Client: My target is an NAD-binding protein from Enterobacteriaceae, possibly just one domain of it.

Its sequence is: NHTMHRKDHFIVCGHSILAINTILQLNQRGQNVTVISNLPEDDIKQLEQRLGDNADVIPGDSNDSSVLKKAGIDRCRAILALSDNDADNAFVESPA

My starting minibinder, 93 residues long, is: MKKKIRTFNFELVDNNEEDLKRVLELFGKKFKDPELKEILEMVLEQFIIVRRSSGKGTIRLPVAVSDNGKKETLKIFANKDDFKKFMKKIKKN

A model of the two together, with the target as the first chain:
């Protein structure tokens, strides 16, 4: 019921260390979080168990507009695209 | 009402705290909702933690703000490929 009526919540896309840390910090600040993850079904269940009540998990592709609408993109406070692809490897340039 | 989308390329070199404060202050002046600054600051803090683990020096964080006339919604992209895909969708629509 809460997921279907969520507003002013945070949508986090991904399951990286950056994503997980951000979800936990939002939850500690009393914010509601919905996670979009394209992990296989068994891994989604593990992610749900790890997050517990800290976040709801919606399986799917964060580029899919139907998945985004299910997550409440029209009602959310922010959407944080924190996917694995480049966050740890390519996004940060070499040290000065 | 039509949605308006504004984009910013937030760049932090070598975790310079004065640059972080300056950019966050400028960001806060451009938008109506002061909580967007707090959200961005929180995300940047998590980026700094991850960067310390990797040893890399420059963080680039594309940011978009959607304004539907009543509410500003923040979008932060930690992955430049996701940002490029988002920008392509805006151009198609």
């Amino acid at each position: 019921n809460h997921t279907m009526h969520r507003k002013d919540h945070f949508i986090v896309c991904g399951h990286s260390i950056l994503a997980i840390n951000t979800i936990l910090q939002l939850n500690q600040r009393g914010q509601n979080v919905t996670v979009i993850s394209n992990l296989p079904e068994d891994d989604i269940k593990q992610l749900e168990q790890r997050l517990g009540d800290n976040a709801d998990v919606i399986p799917g592709d964060s580029n899919d507009s139907s998945v985004l609408k299910k997550a409440g993109i029209d009602r959310c406070r922010a959407i944080l695209a924190l996917s694995d692809n480049d966050a740890d490897n390519a996004f940060v340039e070499s040290p000065a | 009402m039509k949605k308006k989308i504004r984009t910013f390329n937030f760049e932090l070199v070598d975790n310079n705290e004065e640059d972080l404060k300056r950019v966050l202050e400028l960001f806060g002046k451009k938008f109506k909702d002061p909580e967007l600054k707090e959200i961005l600051e929180m995300v940047l803090e998590q980026f700094i933690i991850v960067r310390r683990s990797s040893g890399k020096g420059t963080i680039r964080l594309p940011v978009a703000v959607s304004d539907n006339g009543k509410k500003e919604t923040l979008k932060i992209f930690a992955n430049k490929d996701d940002f490029k895909k988002f920008m392509k969708k805006i151009k198609k629509n």

What site does it cover?

Consultant: The structures and binding effects here are presumably reasonable computational guesses, and none is measured. The binder's third strand pairs with the target strand at I79 and A81. Its second helix lies across target F10, L18, L26 and L80, while its third helix reaches target N63. Each variant carries mutations in the binder and is compared with the incumbent, the best design so far.

Client: What does Q46N/G57K do?

Consultant: Predicted binding is about unchanged. In the second helix, binder Q46 rests against target N21, whereas the shorter N46 hydrogen-bonds to target T22 and Q25, perhaps an even trade. Loop residue G57 only grazes the target, and the lysine finds no lasting partner.

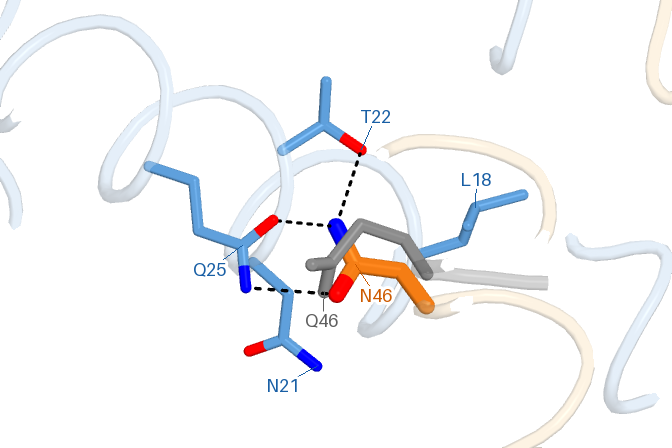
Q46N near target N21, T22 and Q25, with the old side chain gray, the new one orange and target residues blue. Throughout, dashed lines are the polar contacts of just the one model drawn; the text goes by what most predictions agree on, which may be fewer bonds.

Client: And N79T?

Consultant: It makes no real difference to the prediction. In the binder loop after the third strand, N79 hydrogen-bonds to target S83 and touches N85 and D86. Threonine merely brushes S83, which suggests those contacts are dispensable.

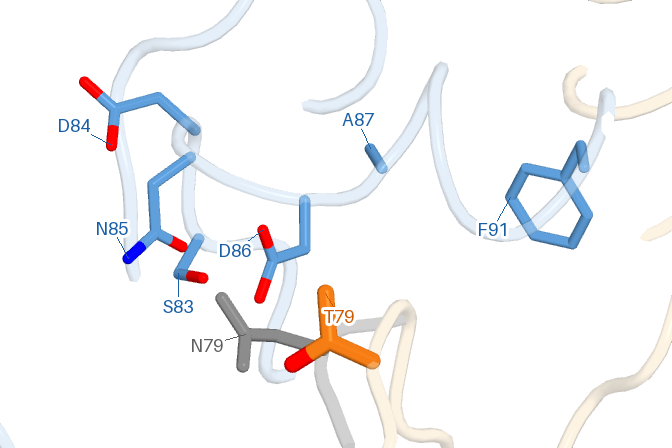
N79T beside target S83, N85 and D86.

Client: How about L36V?

Consultant: The prediction stays level. Binder L36, in the second helix, has no persistent target contact, and the smaller valine only skims target R77. A new backbone hydrogen bond between binder E72 and that arginine brings no evident benefit.

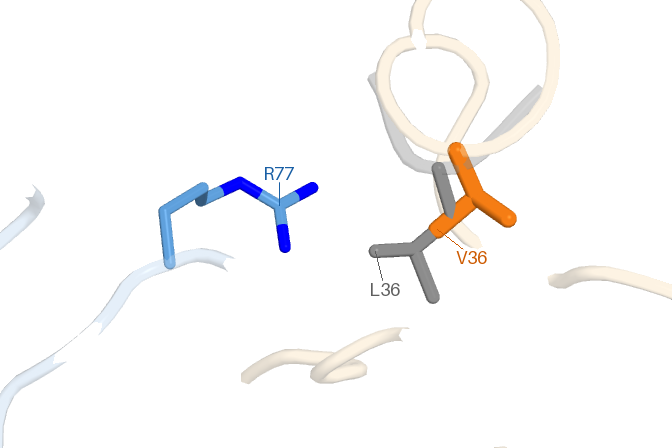
L36V next to target R77.

Client: What happens with M42H?

Consultant: That is a predicted loss. Binder M42 nestles against T22, Q25, L26 and R29 on a target helix. With histidine there is no reliable placement of the binder, so its new contacts are unknown. A rigid, polar ring probably fits that patch less well than flexible, greasy methionine.

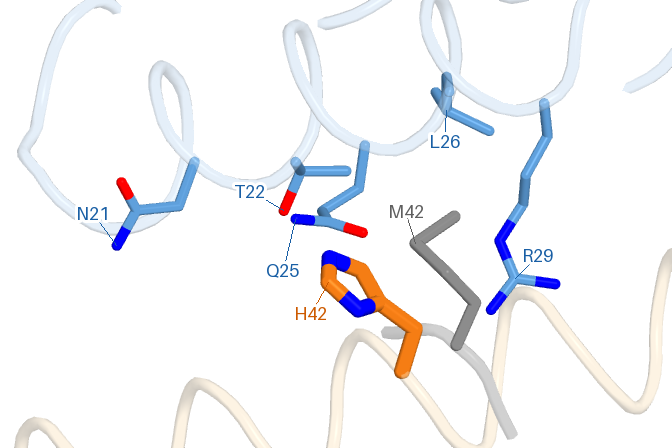
M42H with target T22, Q25, L26 and R29.

Client: What about reversing a charge with K71D?

Consultant: It comes out roughly even. This binder loop position swaps a salt bridge with target D8 for one with target K7, so either charge finds a partner. The binder also shifts, and its D82 loses a hydrogen bond to target S83. The starting design remains the incumbent.

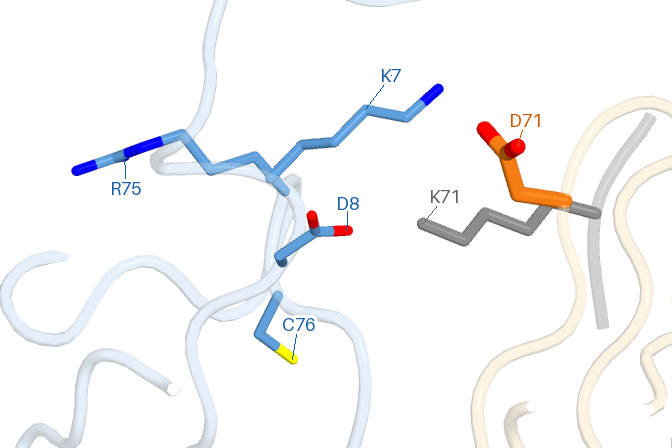
K71D near target K7 and D8.

Client: How does K89I fare?

Consultant: It brings a predicted gain and becomes the incumbent. In the third helix, lysine hydrogen-bonds to the backbone of target N63; isoleucine instead sits against N63 and L68, plausibly a better match for the nonpolar leucine. Elsewhere, binder L36 meets target R77, and binder F47 and R60 engage target A90, although binder N79 gives up its hydrogen bond to target S83.

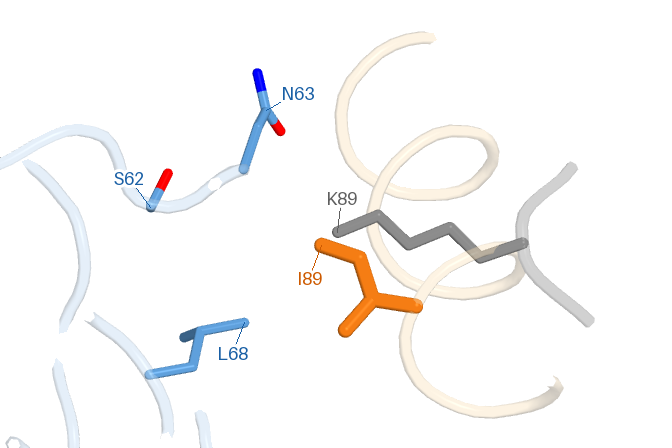
K89I by target N63 and L68, with the old binder laid onto the new pose.

Client: With I89 in place, what does A78T do?

Consultant: Predicted binding hardly moves. This binder loop residue keeps its backbone pairing with target A81 and its contact with L82. Threonine adds a hydrogen bond to the backbone of target S83 but lets go of N89 and A90. Contacts come and go elsewhere too, and the changes may cancel. A78 stays.

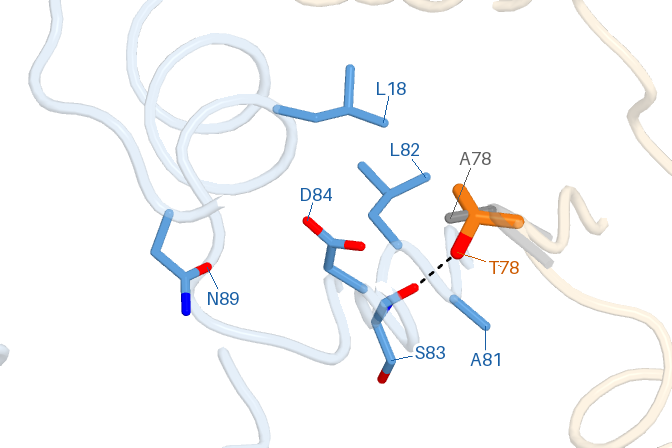
A78T alongside target A81, L82 and S83.

Client: And E35I/F47N together?

Consultant: A large predicted loss follows, with no dependable bound arrangement. Both positions are in the second helix, where E35 forms a salt bridge with target R77 and F47 leans on target L18 and A90. The variant removes a complementary charge and a hydrophobic ring at once, so either or both could be responsible.

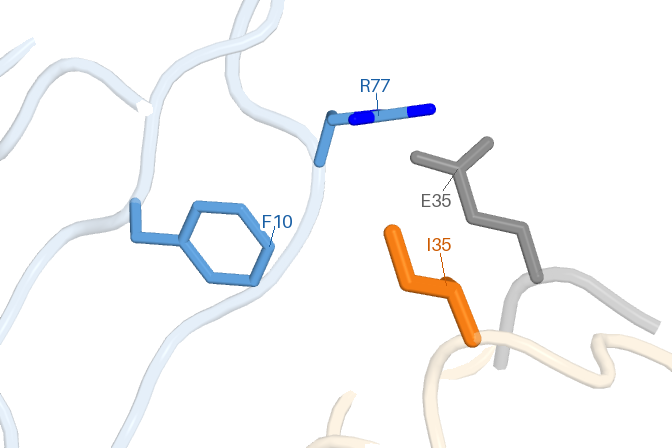
E35I near target F10 and R77.

Client: What comes of R51I/K56I?

Consultant: The result is a predicted loss. Binder R51, in the second helix, lies against target F91, a contact isoleucine does not keep. Loop position 56 has no stable partner before or after. The binder shifts, parting its V43 from target L80 and its F47 and R60 from target A90. Added hydrophobicity seems of little use without a surface to cover.

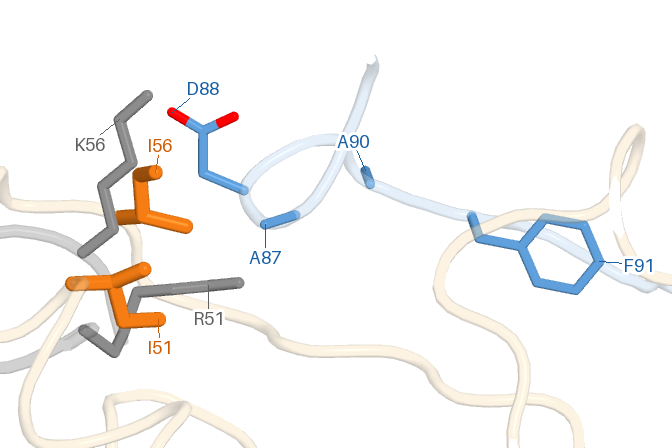
R51I and K56I with target A90 and F91.

Client: What about K29N/K75A?

Consultant: This pair gives a predicted gain, and both mutations join the incumbent. Position 29, in the first helix, holds no contact with the target either way. In the third strand, K75 rests on target I79, which alanine scarcely reaches, and binder A78 loses touch with target N89. The contacts do not explain the gain.

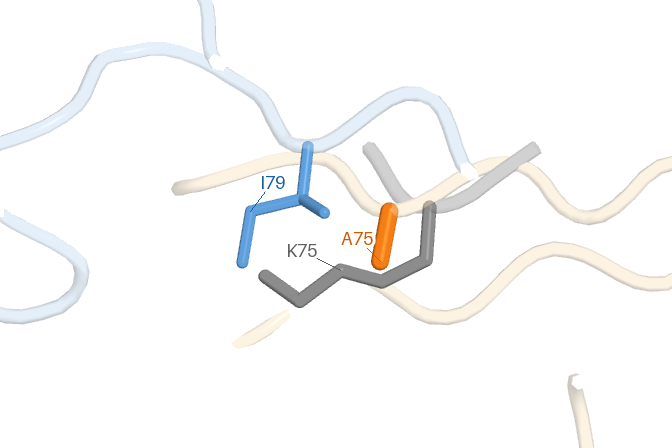
K75A beside target I79.

Client: How does V50I/K71N compare?

Consultant: It shows a predicted loss. In the second helix, isoleucine keeps target L18 and trades A87 for I17. Binder N71 lacks the lysine's salt bridge to target D8 and its hydrogen bonds to the backbone of R75 and C76, and binder T73 leaves target C76. Loosening this region may be the cost, though the mutations are not tested separately.

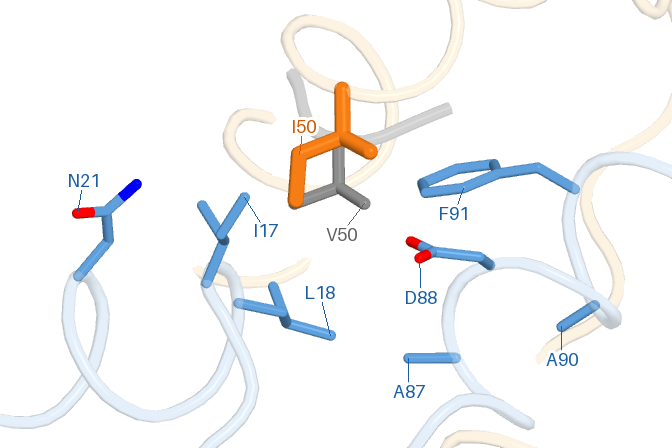
V50I among target I17, L18 and A87.

Client: What do two methionines, I59M/F86M, do?

Consultant: They produce a large predicted gain and are carried forward. In the third helix, F86 touches target L68, I73 and I79, whereas M86 touches S62, L68 and A81. Binder I90 now reaches target I79, and binder N93 reaches I73. A flexible chain may let the helix settle better than a bulky ring does. Position 59, in the second strand, makes no lasting target contact, but could contribute through the binder's fold.

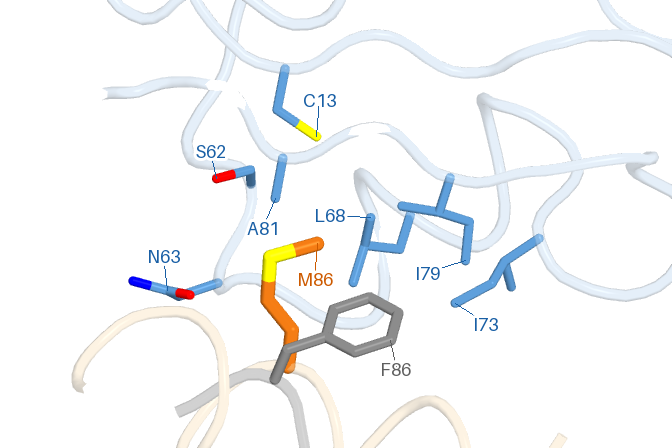
F86M amid target S62, L68, I73, I79 and A81.

Client: And D33W/I89H?

Consultant: The predicted loss is large. Tryptophan gives binder loop position 33 a contact with target R77. Histidine stays against target S65 and L68 and hydrogen-bonds to S65 and the N63 backbone. However, binder V43 and I90 come away from target L80 and I79, respectively. A preference for nonpolar residues at 89 would fit both this and K89I, but W33 may share the blame.

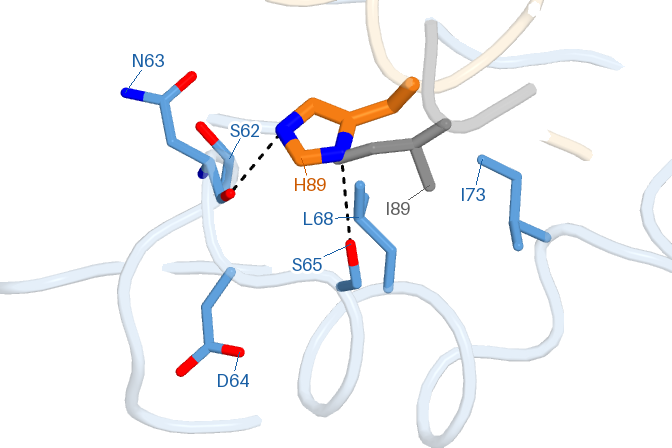
I89H near target N63, S65 and L68.

Client: What does K85F do alone?

Consultant: It causes a large predicted loss. Binder K85, in the third helix, touches target N63, while phenylalanine spreads over S62, N63, D64, S65 and L68. Among other rearrangements, binder I89 loses target N63 and binder Q46 loses target N21. The ring may crowd a mostly polar loop and shield it from water without supplying hydrogen bonds, so broader contact need not help.

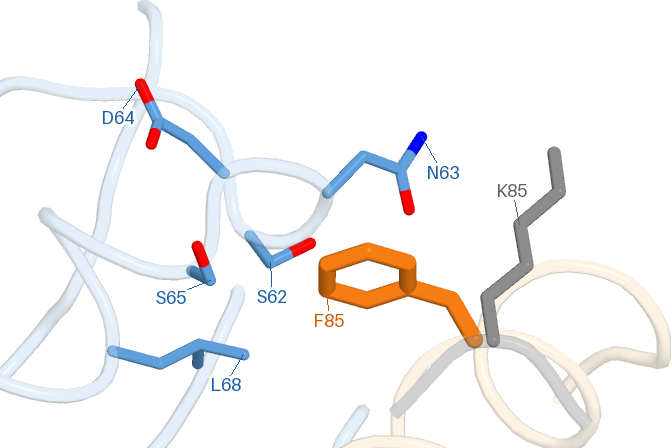
K85F with target S62, N63, D64, S65 and L68.

Client: How about K71A/I90L?

Consultant: Here the prediction is a loss. Alanine cannot make binder K71's hydrogen bond to the backbone of target C76. In the third helix, L90 meets target I73 and I79 just as isoleucine does, yet binder M86 loses target S62, and binder N93 trades target I73 for a hydrogen bond to D74. Either the missing lysine or the altered branching could matter.

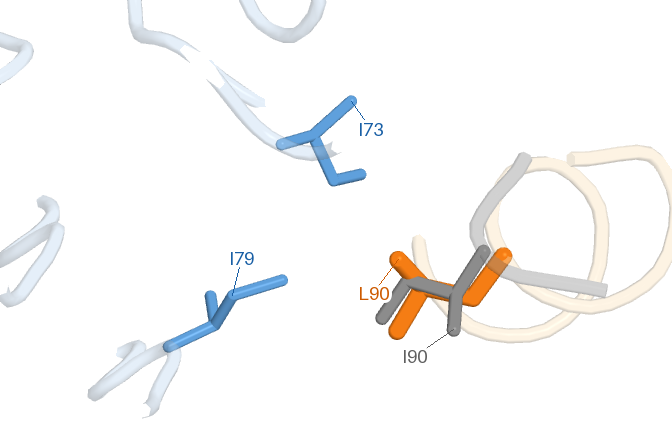
I90L beside target I73 and I79.

Client: What is the outcome for I39Q/F47L?

Consultant: A large loss is predicted. Glutamine still touches target F10, but puts a polar amide by that aromatic ring. Leucine retains target L18 without reaching L82 as phenylalanine does. Along the same helix, binder M42 loses target T22 and binder Q46 loses N21. Together the mutations probably weaken the second helix's hydrophobic face.

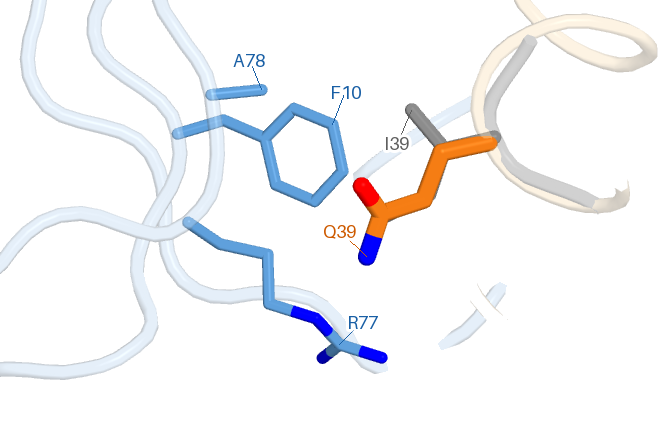
I39Q near target F10, R77 and A78.

Client: And L26E/A78D?

Consultant: That makes a predicted gain and a new incumbent. Binder D78 keeps the backbone pairing with target A81 and the contact with L82, and adds a hydrogen bond to the S83 backbone. Binder position 26, in the first helix, has no consistent target contact, while binder M42 and F47 lose target T22 and L82, respectively. Since A78T makes a similar hydrogen bond without a gain, that bond alone is an unconvincing explanation, and neither mutation can take sole credit.

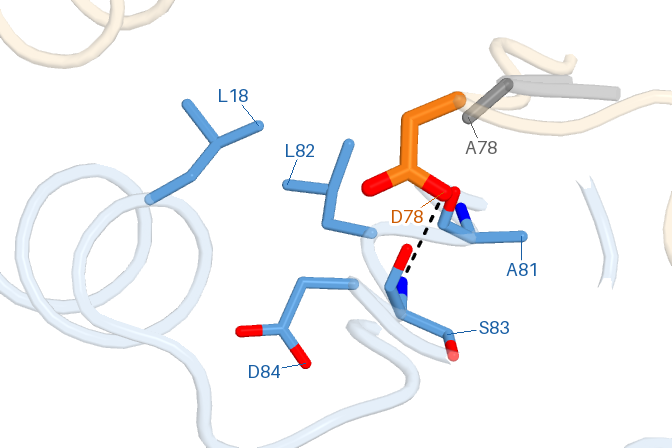
A78D alongside target A81, L82 and S83.

Client: Which design is best overall?

Consultant: The one carrying L26E/K29N/I59M/K75A/A78D/F86M/K89I, with a large predicted gain over the start and a confidently modelled interface.

Its sequence is: MKKKIRTFNFELVDNNEEDLKRVLEEFGNKFKDPELKEILEMVLEQFIIVRRSSGKGTMRLPVAVSDNGKKETLAIFDNKDDFKKMMKIIKKN

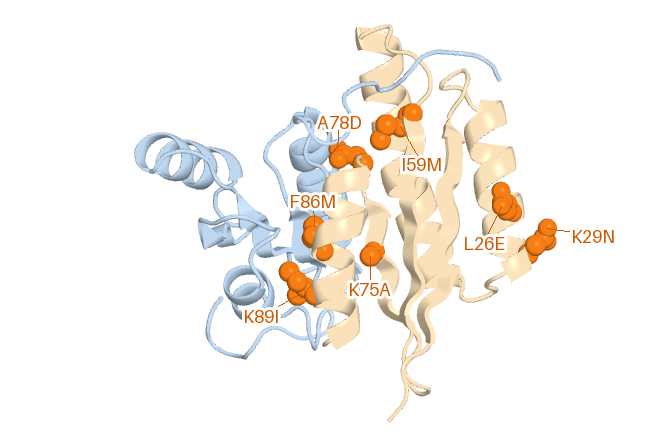
The whole final complex, with the target pale blue, the binder pale orange and side chains that differ from the start as orange spheres.

Client: So what does this target want from a binder?

Consultant: The predictions favor a paired strand supported by two helices with largely nonpolar faces. Binder L74, I76 and D78 supply backbone hydrogen bonds along target R77, I79 and A81.

On the second helix, they favor hydrophobic side chains: I39 against target F10, M42 by target L26, V43 on target L80, and F47 and V50 on target L18. At the edge, acidic binder D33 and E35 pair with target R77.

On the third helix, they favor flexible M86 and branched I89 and I90 over the target's L68, I73 and I79 patch, with binder K85 kept beside target N63.

They disfavor histidine at binder position 42 and phenylalanine at 85. With less certainty, because those mutations come in pairs, they also argue against polar replacements at binder positions 39, 47 and 89, and against removing the charge at 35, 51 or 71.